Design review of a nanobody against a Rhizopus Tc1-like transposase domain

The target was a Transposase Tc1-like domain-containing protein from Rhizopus, possibly a single domain of it: MTRSLSQGLQNSLRSLLSESDMSFDEIAQRLYVSKSTVSRYCNSWGIARPDNLGGRPSILSKTSKALMKRMVLNGELKTAKQVHRHFVNLYPKLTYYTILNALKSMDFKTSSQRKHLFYARSA

The starting binder was a nanobody (VHH): QVQLQESGGGLVQAGGSLRLSCAASRSLSSILAMNWYRQPPGMQRELVATIYVFGMTDYADSVKGRFTISRDRARNTVYLQMNSLKPEDTGVYYCNAAVPVPGSDTDPQYWGQGTQVTVSS

Here is the predicted structure of the unmutated complex.
């Protein structure tokens, strides 16, 4: 059984869902609630949002991302193109853009010359 | 969904070897990871070894250097070579496959029936 949020917190949540373009993840972080809580209230209140703002699901699983990171760090995959080529067998509709976004979220960048991936911790 | 069939278990004296096999009902190239788990008598099931779709492997500390996970992609089969067996390696060994689902943070897992390994003193 899930506890209800306070009325003040509900008011803030409704406002962010209705009046901002923040993703579910961003709203959850701002209000210190779970992403599932944000989704549950959005659905129960019937708030319409653009698909790209609803806390877009990652096509890649956590395990797939972890494997990807390890293979790049180990040097088994050197470029985003190589990463894409290897993972399409698991995810047939996987796009190169999704790979670039996933690698960026793991703090990898590409060198301007050979497009080799390198780890560059952003913080 | 994936069906998994283990074989190769049995009774062996300490210091001996066994090779377990796990045949999968679909191509290993579509399975993110194949795992071996074991359940010792009266204990919880524990992860023993993993082979990922691209060949990278992981082992539990208790079996490193003694067990080797491998595969034959043409036969859709994963193996666990168990050397220098100890009585504490006794248990039911399960094959497990993790299959990715786009848009899910978790990967559904499929289990075999298990094969008994008994290591006598």
């Amino acid at each position: 059984m899930t506890r209800s949020l306070s009325q003040g917190l509900q008011n803030s949540l409704r406002s962010l869902l209705s009046e901002s373009d923040m993703s579910f993840d961003e709203i959850a972080q701002r209000l210190y609630v779970s992403k599932s809580t944000v989704s549950r209230y959005c659905n129960s209140w019937g708030i319409a949002r653009p698909d790209n703002l609803g806390g877009r699901p990652s096509i890649l699983s956590k395990t797939s991302k972890a494997l990807m990171k390890r293979m790049v760090l180990n040097g088994e995959l050197k470029t985003a193109k190589q990463v894409h080529r290897h993972f399409v067998n698991l995810y047939p509709k996987l796009t190169y853009y999704t790979i670039l976004n996933a690698l960026k979220s793991m703090d990898f960048k590409t060198s301007s010359q050979r497009k080799h991936l390198f780890y560059a911790r952003s913080a | 969904q994936v069906q998994l069939q283990e074989s190769g278990g049995g009774l062996v004296q300490a210091g001996g070897s066994l090779r377990l096999s796990c045949a999968a009902s679909r191509s290993l190239s579509s399975i993110l990871a194949m795992n071996w788990y074991r359940q010792p008598p009266g204990m919880q099931r524990e992860l023993v070894a993993t082979i990922y779709v691209f060949g990278m492997t992981d082992y539990a500390d208790s079996v490193k250097g003694r067990f080797t996970i491998s595969r034959d992609r043409a036969r859709n089969t994963v193996y666990l070579q168990m050397n220098s067996l100890k009585p504490e390696d006794t248990g039911v060994y399960y094959c497990n496959a993790a299959v990715p689902v786009p848009g899910s943070d978790t990967d559904p897992q499929y289990w075999g029936q298990g094969t008994q390994v008994t290591v006598s003193s």

Residues are numbered sequentially along each chain, not by an antibody scheme. None of these nanobodies was made or assayed, and all structures and binding effects were computed.

The site was a mostly helical, hydrophobic patch of the target, formed by L67, M71, H86, F87 and L90, with R70 beside it and a loop around I59 nearby. The binder's CDR2 covered the patch with Y52, V53 and F54, while its D58 formed a salt bridge with target R70. L32 in CDR1 lay against target T63 and S64. In CDR3, P100 rested on target L90 and Y91, and G103 and D105 made backbone hydrogen bonds to target I59 and K62. Each variant was built on the current lead, initially the starting design, and compared with it.

The first variant, L to Y at position 32 with P to H at position 102, was predicted to bind far worse and was dropped. The leucine had touched target T63 and S64, and the proline target I59. The variant could not be placed reliably on the target. The larger rings may not have fitted, but neither could be blamed alone.

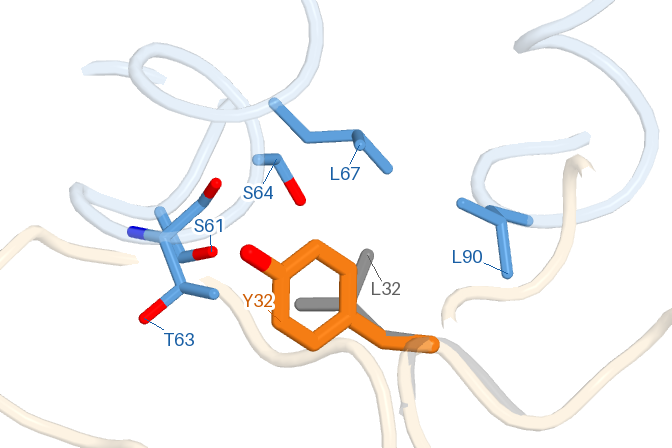
L to Y at position 32, overlaid on the earlier pose near target T63, S64 and L90, with the old side chain gray, the new one orange and target residues blue. These views use one predicted model apiece and draw its polar contacts as dashes; the discussion ignores those that don't recur across predictions.

M to P at position 56 was predicted to be helpful and gave a new lead. In CDR2, methionine had leaned on target R70, whereas proline sat against target L67 and M71. The backbone of binder T57 gained a hydrogen bond to target R70, and binder F54 reached target L90. The compact ring probably suited the hydrophobic surface and may have steadied the loop.

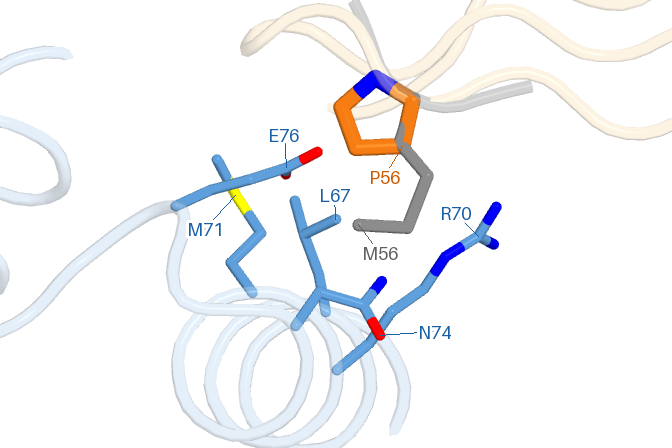
M to P at position 56, with target L67, R70 and M71.

P to A at position 102 with S to R at position 104 made a better predicted binder, and both were kept. Alanine gave up most of the proline's contact with target I59 and Y91, while arginine, like serine, only grazed the target loop around L60. These contacts did not explain the gain.

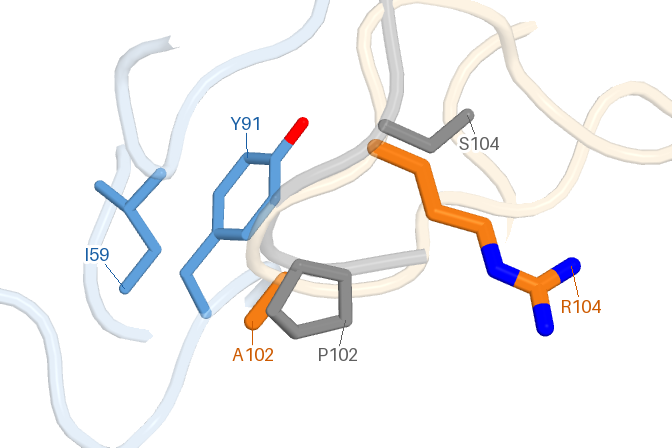
P to A at position 102 and S to R at position 104, with target I59 and Y91.

With F to L at position 54, the nanobody was predicted to bind better and became the current lead. Leucine kept the contacts with target L67, M71, H86 and F87, though not L90. Elsewhere, binder R104 gained a salt bridge to target D21, and binder Q1 and P56 met target R30 and R70, respectively. The smaller side chain may have let the whole binder settle differently.

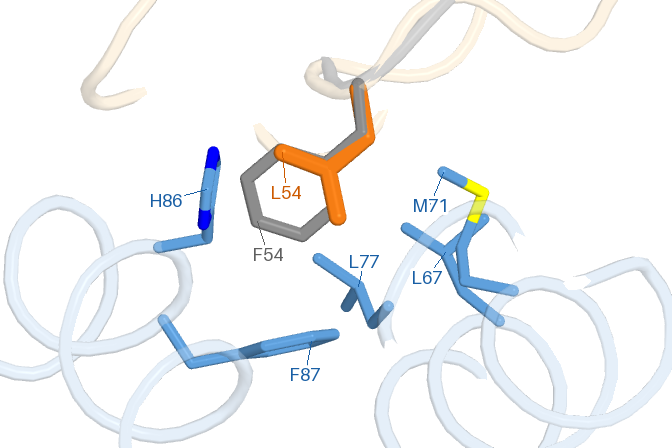
F to L at position 54, with the old binder overlaid on the new pose near target L67, M71, H86 and F87.

L to I at position 54 with D to E at position 58 was predicted to be harmless but no improvement, so the lead stood. Isoleucine stayed on target M71 and H86 and traded L67 and F87 for L77. Glutamate preserved the salt bridge to target R70, so both positions kept their basic chemistry.

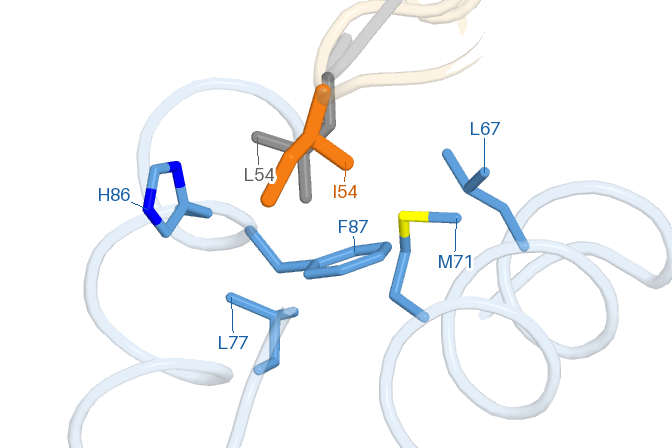
L to I at position 54, with target M71, L77 and H86.

L to K at position 54 gave a poorer predicted binder and was set aside. Of the leucine's target partners, lysine retained only H86, and binder R104 lost its salt bridge to target D21. A charged group was probably costly in such a nonpolar spot.

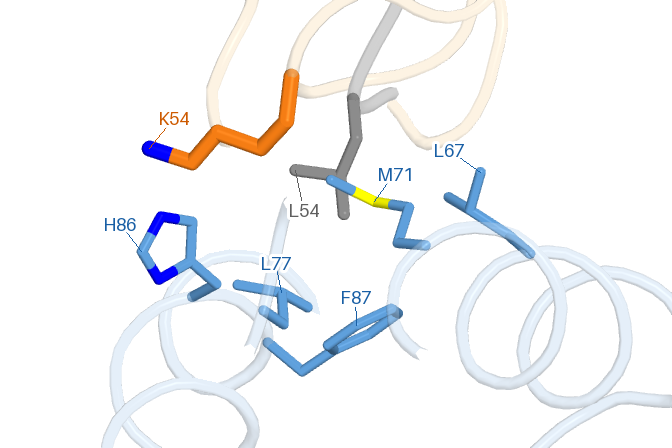
L to K at position 54, with target L67, M71, H86 and F87.

P to M at position 56 with R to T at position 104 was predicted to be very harmful and was not kept. Methionine touched target R70 and M71 but missed L67, and binder L54 came away from target L67 and F87. Threonine lost the arginine's salt bridges to target D21 and E26 and its contact with M22. Either substitution could have driven the decline.

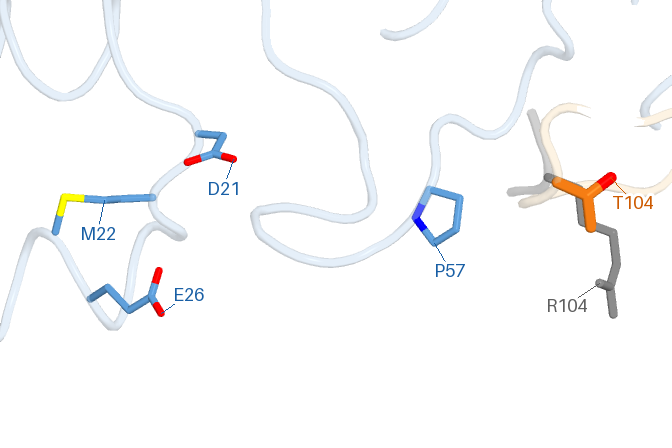
R to T at position 104, with target D21, M22 and E26.

The variant carrying G to I at position 103 and D to Q at position 107 was predicted to bind far worse and was discarded. In the lead's CDR3, glycine bonded to the backbone of target I59 and aspartate to target S61. The variant had no dependable pose. Glycine allows backbone shapes that isoleucine resists, which may have mattered, although the two effects were not separated.

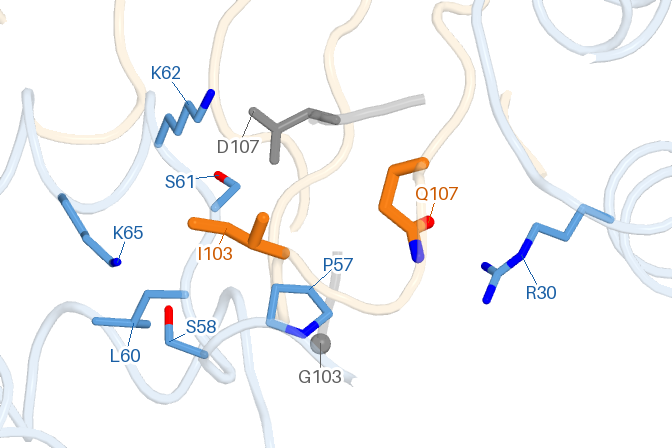
G to I at position 103 and D to Q at position 107, overlaid on the earlier pose near target S58, L60 and S61.

D to E at position 58 with R to Y at position 104 left predicted binding about level, and the lead was unchanged. Glutamate again paired with target R70. Tyrosine lay against target D21 and M22 without the arginine's salt bridges, suggesting that those bridges were dispensable.

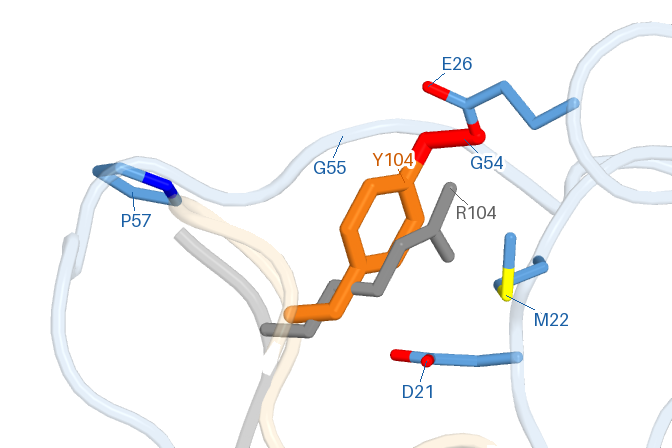
R to Y at position 104, with target D21, M22 and E26.

V to M at position 53 with G to Q at position 103 produced a far poorer predicted binder, which was dropped. Valine had contacted target L90, and glycine the backbone of target I59. The modelled complex was too uncertain to show new contacts. Losing the glycine was again a plausible cause, but the methionine could not be excluded.

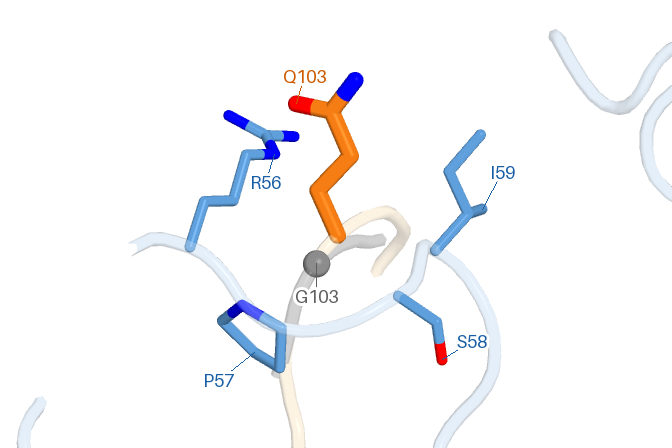
G to Q at position 103, overlaid on the earlier pose near target R56, P57, S58 and I59.

T to Y at position 57 was predicted to be harmless, without a gain, and was not adopted. The backbone hydrogen bond from this CDR2 residue to target R70 disappeared, and tyrosine scarcely reached the target. That bond apparently mattered little.

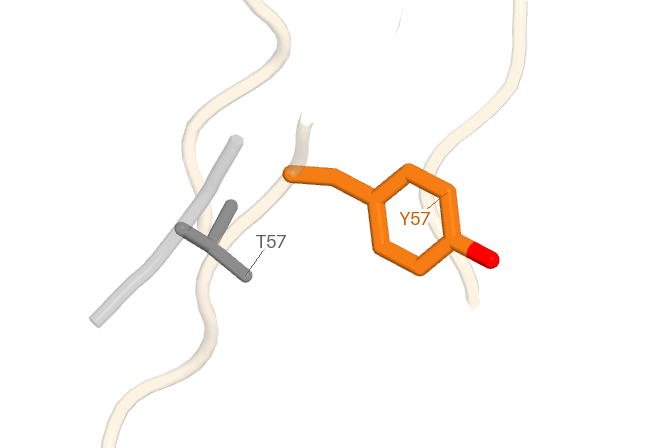
T to Y at position 57, with no target residue near enough to draw.

P to E at position 56 was predicted to be harmful, so proline stayed. Glutamate formed a salt bridge with target R70 but left L67 and M71, and binder L54 lost contact with target L67 and F87. The added charge pair seemingly could not replace the hydrophobic fit.

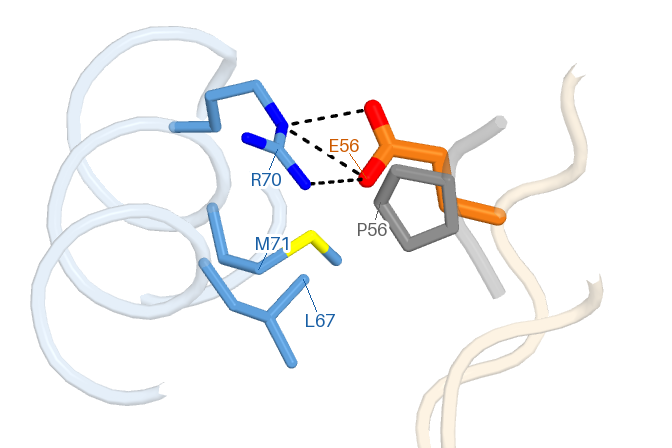
P to E at position 56, with target L67, R70 and M71.

After L to G at position 54, the nanobody was predicted to bind about as well as the current lead, which was retained. Glycine only brushed target M71 and H86, leaving L67 and F87, and the binder shifted. The contacts did not explain why removing the side chain cost so little, though the shift may have compensated.

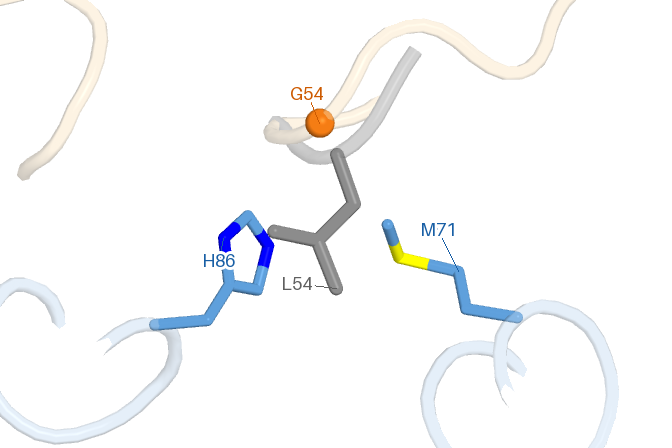
L to G at position 54, with the old binder overlaid on the new pose near target M71 and H86.

V to F at position 53 with T to D at position 106 made a better predicted binder, and both were carried forward. Valine had reached only target L90, whereas phenylalanine also covered L67, H86 and F87, and binder L54 ceased touching target L67. Position 106 in CDR3 hardly met target S61 before or after. Broader aromatic contact was the likelier explanation, but no variant isolated it.

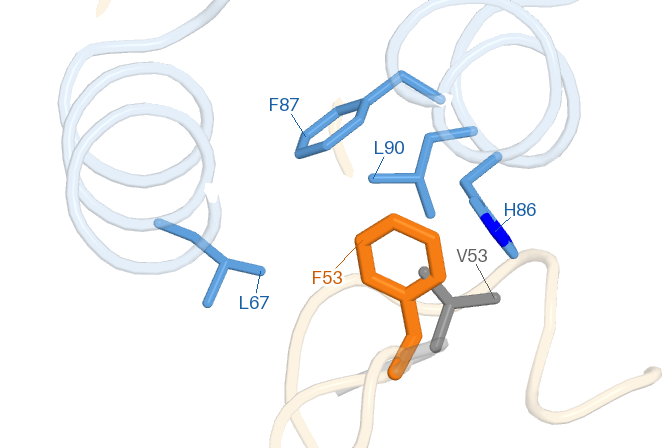
V to F at position 53, with target L67, H86, F87 and L90.

L to F at position 54 with R to Y at position 104 was predicted to be very harmful and was rejected. Phenylalanine kept target M71 and H86 but exchanged F87 for L77, and binder L32 lost target S64. Neither arginine nor tyrosine at 104 made much contact in this background. Since tyrosine had been tolerated earlier, crowding between binder F53 and F54 was a reasonable but unproven explanation.

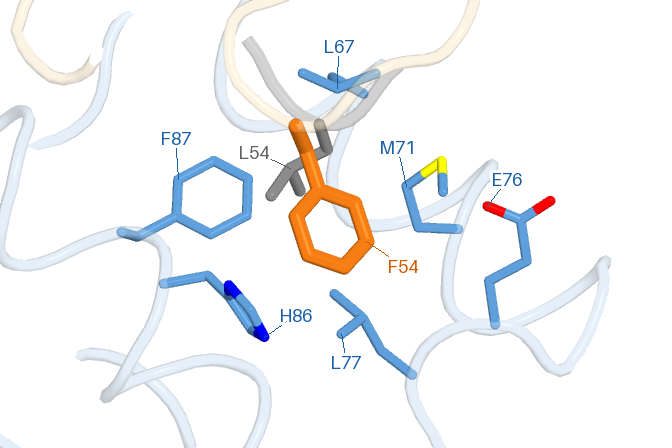
L to F at position 54, with target M71, L77, H86 and F87.

With G to E at position 103, the nanobody was predicted to bind worse, and glycine was retained. Glutamate gained a salt bridge to target R56 but lost the backbone hydrogen bond to target I59. This single substitution supported the inference that glycine helped CDR3 lie against the target loop.

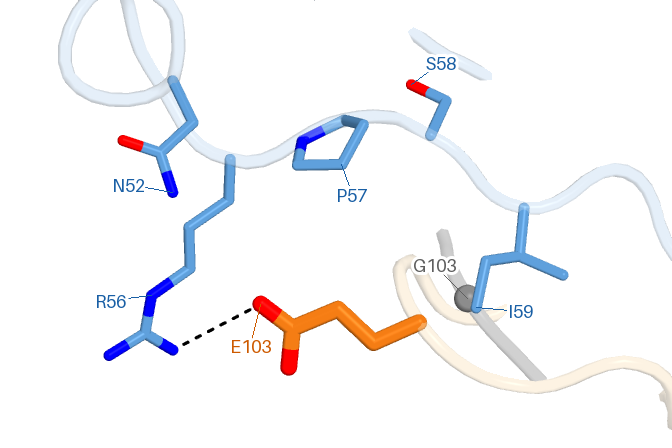
G to E at position 103, with target R56 and I59.

The best design, a far better predicted binder than the start, carried F53, L54, P56, A102, R104 and D106: QVQLQESGGGLVQAGGSLRLSCAASRSLSSILAMNWYRQPPGMQRELVATIYFLGPTDYADSVKGRFTISRDRARNTVYLQMNSLKPEDTGVYYCNAAVPVAGRDDDPQYWGQGTQVTVSS

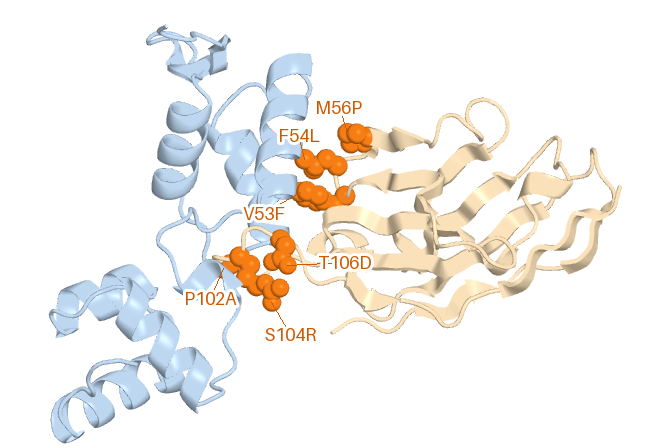
The whole final complex, with the target pale blue, the binder pale orange and side chains that differ from the start as orange spheres.

The predictions favored a binder that covered the target's helical patch with a hydrophobic CDR2, with Y52, phenylalanine at 53, a medium aliphatic residue at 54 and proline at 56. An acidic residue at binder position 58, either aspartate or glutamate, paired with target R70. In CDR3 they favored glycine at 103, bonded to the backbone of target I59, alongside bonds from binder D105 and D107 to target K62 and S61. Binder L32 and P100 added nonpolar contact, though their individual contributions were untested. Binder positions 57 and 104 had some latitude, and 54 even tolerated glycine. The predictions argued against lysine at 54, phenylalanine there (perhaps especially beside F53), methionine or glutamate at 56, and replacing G103. New salt bridges did not pay when they displaced hydrophobic contact or backbone pairing.